# Tuning a nanobody against carboxymuconolactone decarboxylase

The target, carboxymuconolactone decarboxylase: MSSGADFSDRVSSRVEIGYPDFATLPAQVREKFENLPTKVNFFRMMGYSPGTFVEIIDLTNAIFKNLTLKDYHKELLVLSVAAYADATYEWEQHVSVAQAAGVREEQFVAIAEARLDDRDAFVEDERILLRFAHAILDKGKAPGVLFKRALDHFSVQELADAMIVIGYYRMLSGFIQTFDLPIDPQQDGTWTKGL

The starting nanobody, numbered sequentially: QVQLQESGGGLVQPGGSLRLSCAASGRLRVIYALGWFRQAPGKGREFVASIIDSDGSTDYTDSVKGRFTISRDNAKNTMYLQMNNLKPEDTATYYCARILAPAPGGGGPLHLHWGQGTQVTVSS

Predicted structure:
Amino acid sequence: MSSGADFSDRVSSRVEIGYPDFATLPAQVREKFENLPTKVNFFRMMGYSPGTFVEIIDLTNAIFKNLTLKDYHKELLVLSVAAYADATYEWEQHVSVAQAAGVREEQFVAIAEARLDDRDAFVEDERILLRFAHAILDKGKAPGVLFKRALDHFSVQELADAMIVIGYYRMLSGFIQTFDLPIDPQQDGTWTKGL
Amino acid sequence: QVQLQESGGGLVQPGGSLRLSCAASGRLRVIYALGWFRQAPGKGREFVASIIDSDGSTDYTDSVKGRFTISRDNAKNTMYLQMNNLKPEDTATYYCARILAPAPGGGGPLHLHWGQGTQVTVSS
Repeated sequence: MSSGADFSDRVSSRVEIGYPDFATLPAQVREKFENLPTKVNFFRMMGYSPGTFVEIIDLTNAIFKNLTLKDYHKELLVLSVAAYADATYEWEQHVSVAQAAGVREEQFVAIAEARLDDRDAFVEDERILLRFAHAILDKGKAPGVLFKRALDHFSVQELADAMIVIGYYRMLSGFIQTFDLPIDPQQDGTWTKGL
Repeated sequence: QVQLQESGGGLVQPGGSLRLSCAASGRLRVIYALGWFRQAPGKGREFVASIIDSDGSTDYTDSVKGRFTISRDNAKNTMYLQMNNLKPEDTATYYCARILAPAPGGGGPLHLHWGQGTQVTVSS
């Protein structure tokens, strides 16, 4: 009898990996970590890539503080990536941040349902931006016609920022879901300040 | 597009029981929790119960604690609300919904989508 061959009955659905011991990491990594305003689970686990840790934190900070793309549009993109990747951790970390940036409740709903062309939730430049993101996520590029339409509403600098945001959060979603990160207990958005 | 379909409502006498079902068609994305809400005639919609997707923990409004039990069956993609010891004040249209984020402070949870609802009437 081979009733035990079903992986769903026999295999743990989670590989338990503890957080890294930052005391064993280079001093620059330890200092960067200790200076974080909030040590959310994602930042703690990123210590397993010590060679990129400082740069990942700095890039995160640049995404929140230094983009030409407005915070409102950036947060629409982050939510769109999270919904595309089915990444609940990423979604939860950005709900308060997106609300503070002006994302409306009906827009959360439309993005969660993949209604990227919803004319009640989005105006034209927003719909074009969301299609731009979806094409990159789904096909690896925005086709030339869509890119030209996006340039009617956004500068090259803004669209370059958008591509960085899309790629960065797609990478994060893969890490988050593979490492099965638990949701942080305090989701008020303060973790983004002082990075 | 995901559709949520409520069923299991009806007419029942005080002290009776009903089990509501919420079947999802299609893949649910970015779910924090599933929940039940109700709207009595002439009243606003109120939160009844929720079950968190990640760990199955539950929450209830005070007036139903100990009488109602929320549960889910992942294999059937269905959520349930077992309602025992029903009272006339439980009379309402009951809706299921996806909860996208917990309620901050004194506000209600951020939620989306509910169907047409299922009527529960408790009367002698």

Every structure here, and every verdict on whether a change helps or harms binding, is computed rather than measured.

## Around the three binding loops

How does the S54D candidate fare against the target compared with the starting design, our first reference? It is predicted to fare worse. Ser54 in the binder's CDR2 has no stable contact, and the aspartate version cannot be placed reliably, so the contacts offer no explanation.

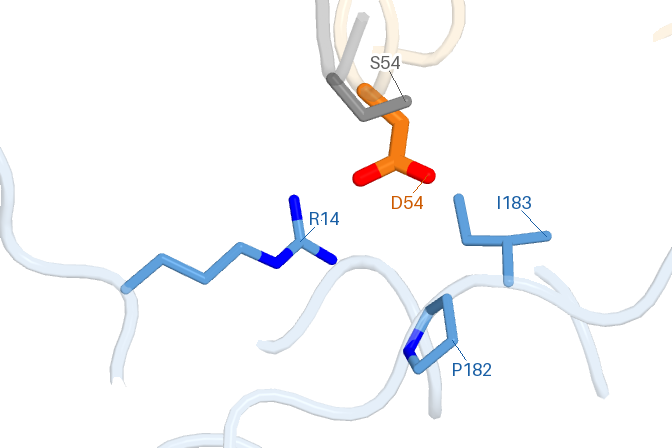
S54D near target Arg14 and Ile183, with the old side chain gray, the new one orange and target residues blue. The close-ups each come from a single predicted structure, whose polar contacts are dashed; the text follows the consensus of the predictions, so the two can differ.

Should a candidate with R27Y and L100V bind worse than the reference? Yes, it is expected to. In the reference, CDR1's Arg27 forms a salt bridge with target Asp86, and CDR3's Leu100 rests on target Phe108 and Ala112. The candidate has no dependable pose; the lost charge, the shorter side chain or both could be responsible.

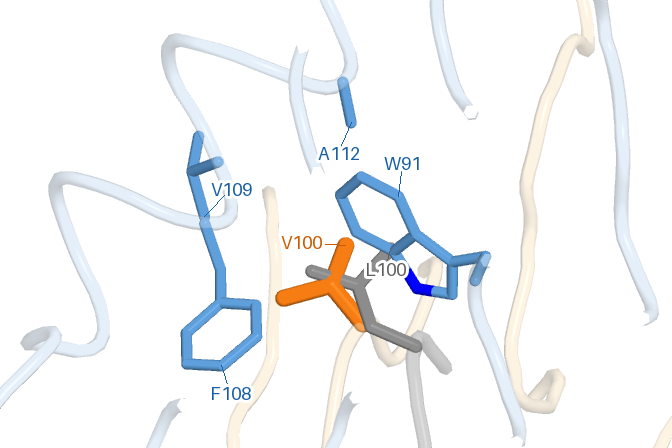
L100V beside target Trp91, Phe108, Val109 and Ala112.

What effect does P102T have on affinity? Computed affinity decreases, and the binding geometry becomes uncertain. Binder Pro102 has no lasting contact to lose, though its rigid ring may help shape CDR3.

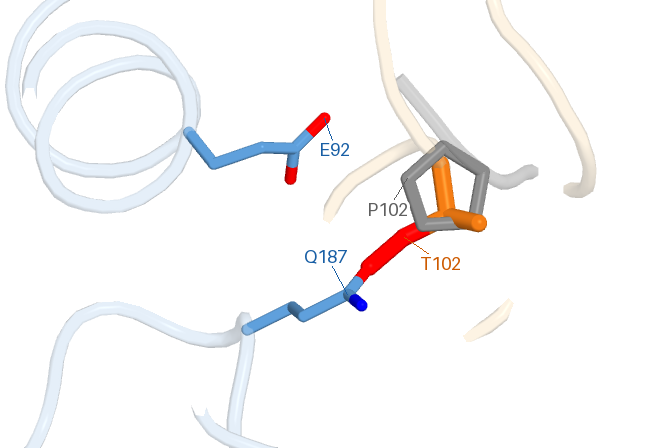
P102T near target Glu92 and Gln187.

Do V30H and Y32R together bring a gain in affinity? No, they reduce predicted affinity and leave no clear pose. In the reference, binder Val30 nestles against target Ala83, Asp86 and Trp91, while Tyr32 grazes target Glu92. A polar histidine may suit that niche poorly, but neither substitution is tested alone.

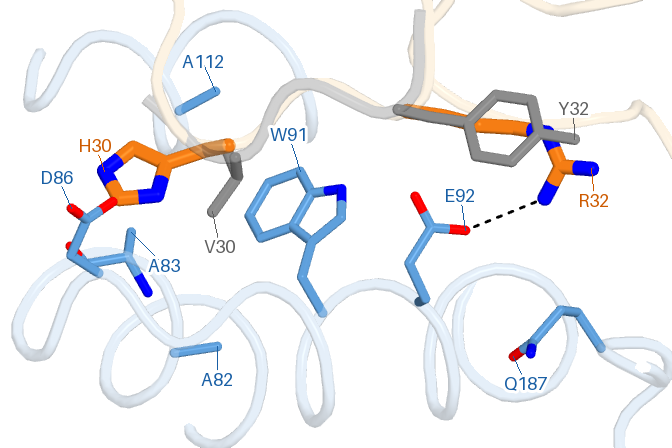
V30H and Y32R with target Ala83, Asp86, Trp91 and Glu92.

Would I regret ordering V30I with I31V? No, modelled binding improves, and this becomes the reference. Binder Ile30 keeps the same niche and the backbone hydrogen bond to target Asp86, while residue 31 still only brushes target Thr88. A snugger fit is possible, but the unchanged contacts do not explain the gain.

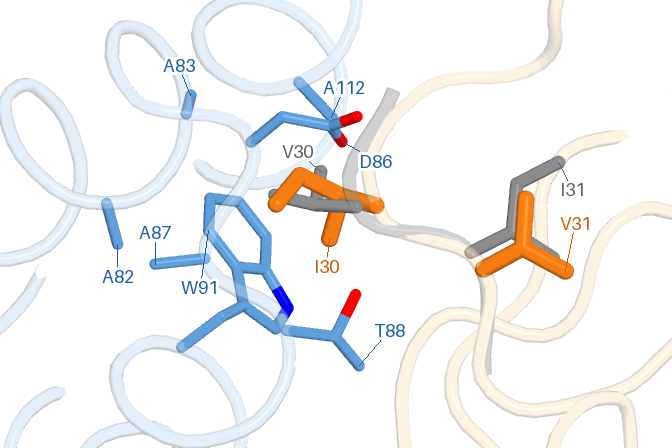
V30I and I31V among target Ala83, Asp86, Thr88 and Trp91.

How does predicted affinity change with I52R and L112A? It rises, and both are carried forward. In CDR2, Arg52 forms a salt bridge with target Glu92, where isoleucine had no regular partner. The pose shifts, and the shortened binder residue 112 leaves target Val109 but stays against Glu113. The new charge pair is a plausible cause, though not isolated.

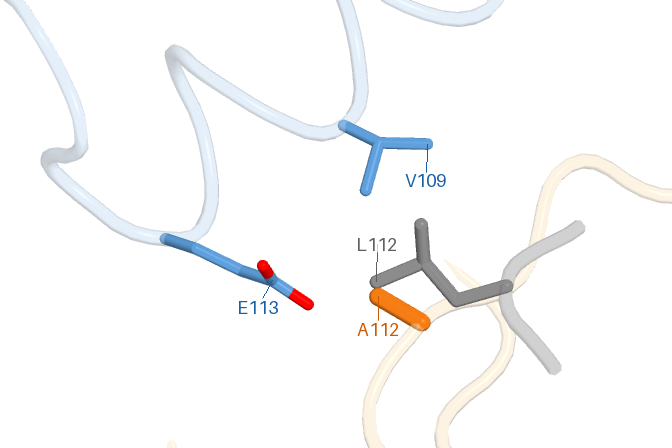
L112A beside target Val109 and Glu113.

## The surface around target Trp91 and Asp86

How does L100T compare with the reference? It fares worse in the prediction. Binder Thr100 keeps the backbone hydrogen bond to target Trp91 and the contact with target Ala112, but loses Val109. Contacts gained elsewhere as the binder moves do not compensate, suggesting that this nonpolar patch prefers leucine to a short, polar side chain.

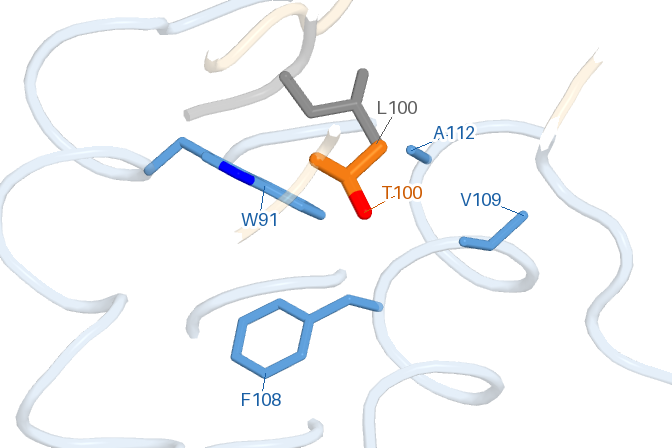
L100T beside target Trp91, Phe108, Val109 and Ala112.

Should R29M, I30G and P104G together weaken binding? Yes, predicted binding is far worse, with no reliable pose. In the reference, binder Arg29 hydrogen-bonds to the backbone of target Ala83 and Tyr84, Ile30 fills its niche, and Pro104 leans on target Gln99. Methionine cannot donate those bonds, and the glycines probably sacrifice packing while loosening both loops.

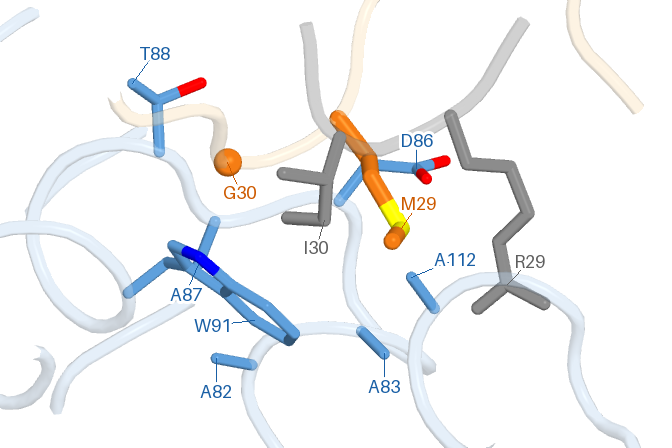
R29M and I30G near target Ala83, Asp86 and Trp91.

What do I30D and H113R do to affinity? Computed affinity drops sharply, and no convincing pose emerges. Binder His113 only skims target Glu113, so suspicion falls on position 30, where aspartate would put a negative charge in a largely nonpolar niche beside target Asp86.

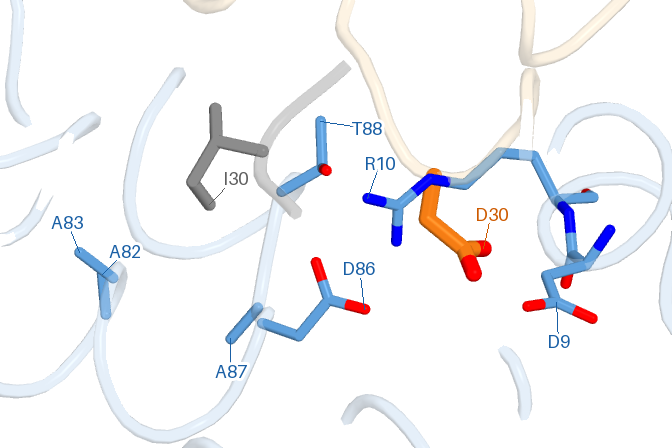
I30D, laid onto the earlier design's pose, near target Arg10, Ala83 and Asp86.

Is R29V with I30W a gain-of-affinity combination? No, it greatly reduces predicted affinity and leaves the placement unresolved. Valine cannot reproduce binder Arg29's hydrogen bonds, and tryptophan may be too bulky for the space Ile30 occupies beside target Trp91.

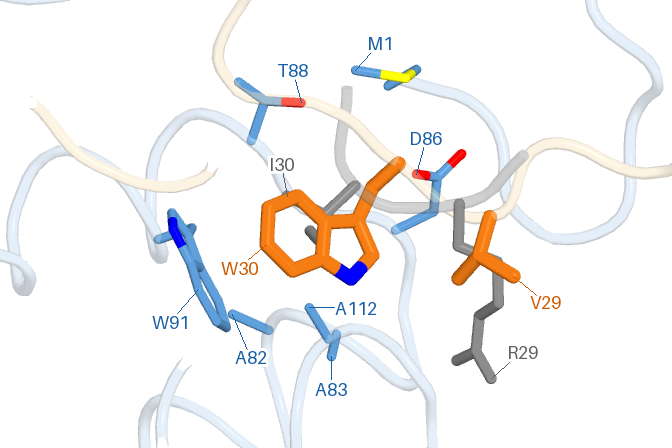
I30W and R29V with target Ala83, Asp86 and Trp91.

Would I regret choosing V31I with D53R? Probably, since modelled binding gets worse. Binder Arg53 replaces a faint contact with target Arg10 by packing on Thr88 and forming a salt bridge with Asp9, while residue 31 remains peripheral. Among other changes, binder Pro104 leaves target Gln99. The contacts give no clear cause, and they show that a new salt bridge guarantees nothing.

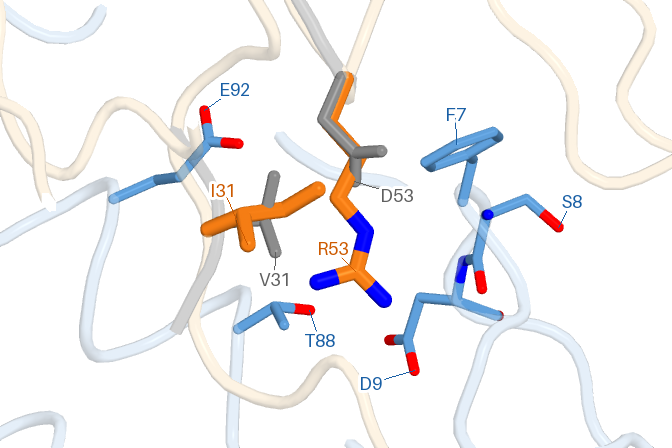
D53R and V31I near target Phe7, Asp9, Thr88 and Glu92, with the old binder laid onto the new pose.

What happens to predicted affinity with R29Y alone? It falls. Binder Arg29 lies against target Tyr84 and bonds to the backbone there and at Ala83, whereas tyrosine, in a shifted pose, merely grazes target Asp86. Arginine's long reach and hydrogen-bond donors seem well suited to that backbone.

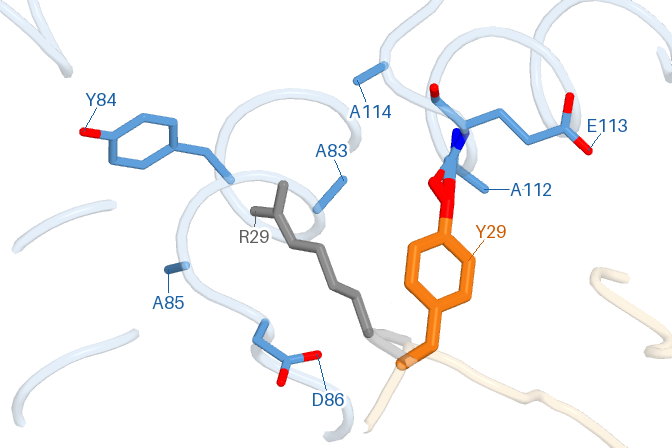
R29Y beside target Ala83, Tyr84 and Asp86.

## CDR3 along target Glu105 and Phe108

How does a candidate with Y32I and L110I fare? It is predicted to fare better and becomes the reference. Binder Ile32 adds target Trp91 to the existing Glu92 contact, while Ile110 sits on target Glu105 and Phe108 as leucine did. The added nonpolar packing may help, although the pose also moves and neither substitution can claim the credit.

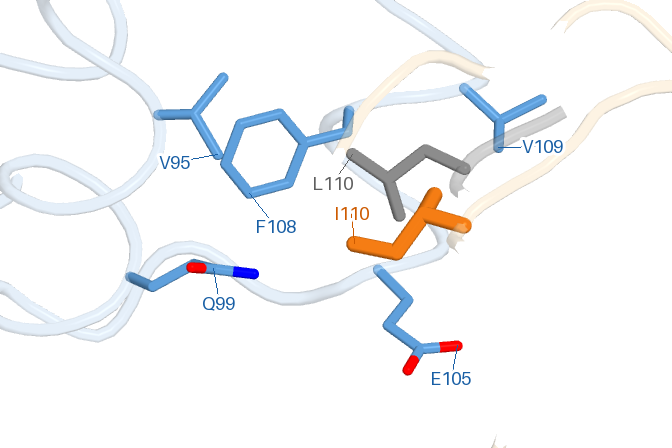
L110I among target Gln99, Glu105 and Phe108.

Should I110Y bind worse than this reference? No, it is expected to bind better, and it is kept. Binder Tyr110 retains target Glu105 and Phe108 and also reaches Gln99. As the pose adjusts, binder His111 gains a backbone hydrogen bond to target Glu105. The larger aromatic side chain probably spans this surface more fully.

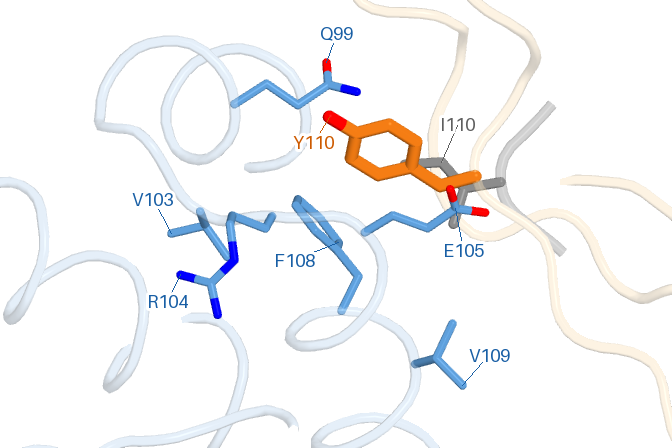
I110Y among target Gln99, Glu105 and Phe108.

## Acidic residues and their nonpolar neighbours

How do R29D, P102V and H111Y affect affinity? Computed affinity decreases steeply. Binder Asp29 gives up arginine's hydrogen bonds and sits near the like charge of target Asp86. Binder Val102 loses proline's packing on target Val95 and its backbone bond to Gln99. These costs apparently outweigh binder Tyr111's broad new packing around target Glu105.

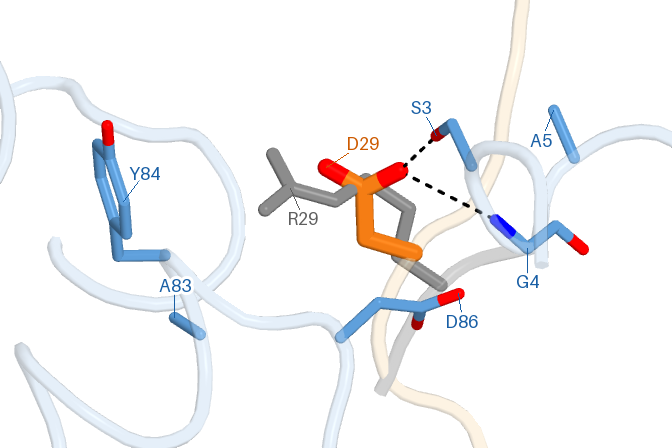
R29D near target Ala83, Tyr84 and Asp86.

Do R52M and S54L improve affinity? No, predicted affinity is much lower. Binder Met52 loses the salt bridge to target Glu92, while residue 54 stays against target Ile183. The pose shifts and several CDR3 contacts disappear. Neither isoleucine nor methionine engages the target from position 52, which suggests that the charge matters.

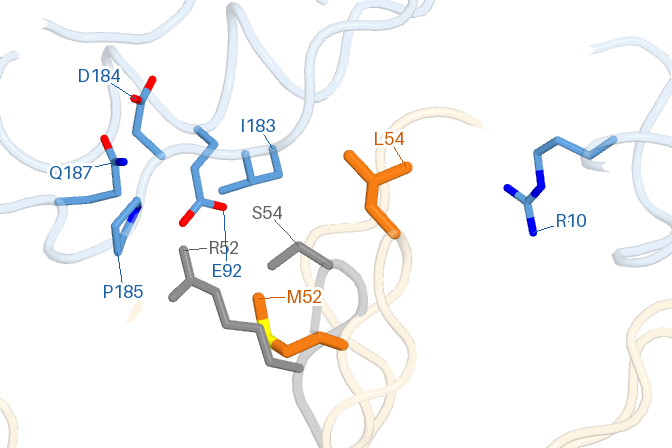
R52M and S54L with target Glu92 and Ile183.

Would I regret ordering I30L, L100M and P104S together? Probably, as modelled binding is far worse. Binder Met100 keeps target Trp91 but loses Val109 and Ala112. Binder Leu30 picks up that alanine, position 104 stays marginal, and binder Trp114 parts from target Glu113. The loss at position 100 echoes L100T, making it a reasonable suspect.

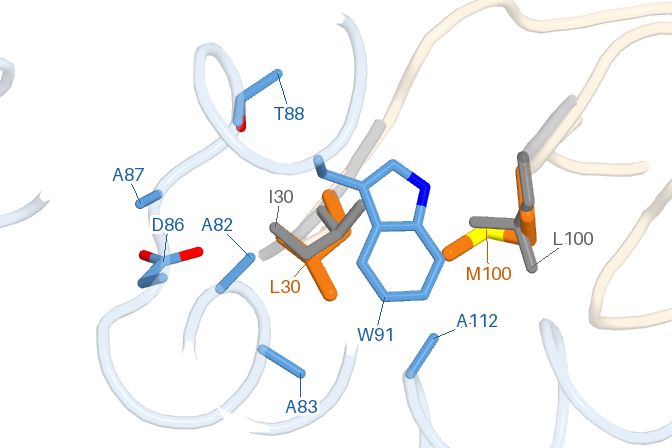
I30L and L100M near target Ala83, Asp86, Trp91 and Ala112.

How does predicted affinity respond to I30V, R98G and A103R? It rises, and all three are kept. Binder Arg103 forms a salt bridge with target Glu105, where alanine had no partner. Binder Val30 adds target Ala112 and regains the backbone bond to Asp86, while Gly98 surrenders arginine's bond to the backbone of target Ala112. The charge pair may drive the gain, but the pose shifts and the effects cannot be separated.

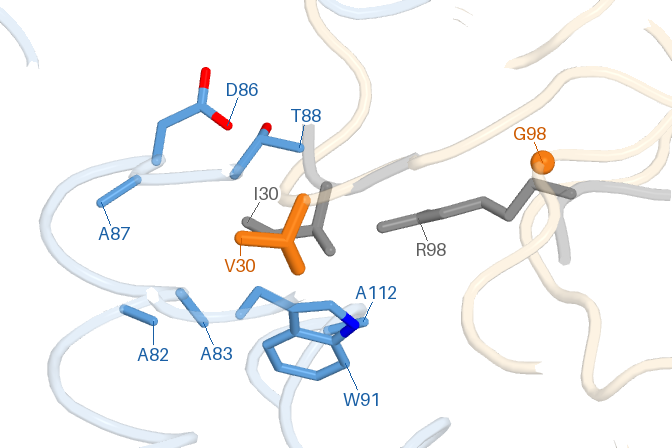
I30V and R98G near target Ala83, Asp86, Trp91 and Ala112.

## The whole interface

This last candidate is the best overall, with a confidently modelled interface and far better predicted binding than the start. It carries I31V, Y32I, I52R, R98G, A103R, L110Y and L112A.

Its sequence: QVQLQESGGGLVQPGGSLRLSCAASGRLRVVIALGWFRQAPGKGREFVASIRDSDGSTDYTDSVKGRFTISRDNAKNTMYLQMNNLKPEDTATYYCAGILAPRPGGGGPYHAHWGQGTQVTVSS

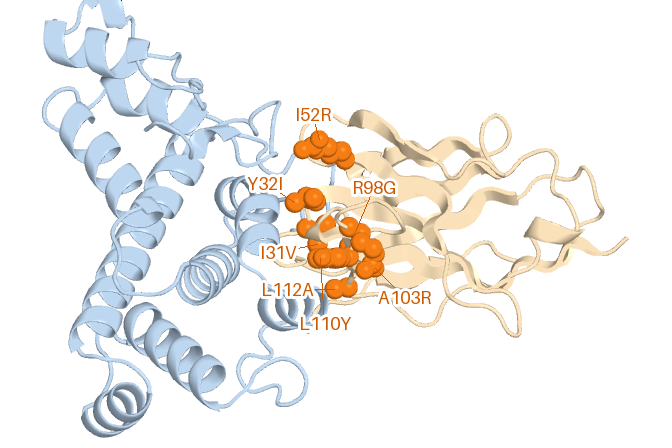
The final complex, with the target pale blue, the binder pale orange and side chains that differ from the start as orange spheres.

The predictions favor aliphatic packing around target Trp91: valine or isoleucine at binder position 30, and leucine at 100 to reach target Val109 and Ala112. They also favor tyrosine at 110, spanning target Gln99, Glu105 and Phe108.

Around that core they favor binder arginines, with Arg29 bonding to the target backbone at Ala83, and Arg27, Arg52 and Arg103 pairing with target Asp86, Glu92 and Glu105 respectively. Single substitutions support the choices at 29, 100 and 110; the rest are inferred from combinations.

They argue against acidic binder residues near target Asp86, glycine or bulky rings at 30, and replacing Arg29, Arg52 or Leu100. Extra contacts alone are a poor guide, since several candidates gain some and still lose predicted affinity.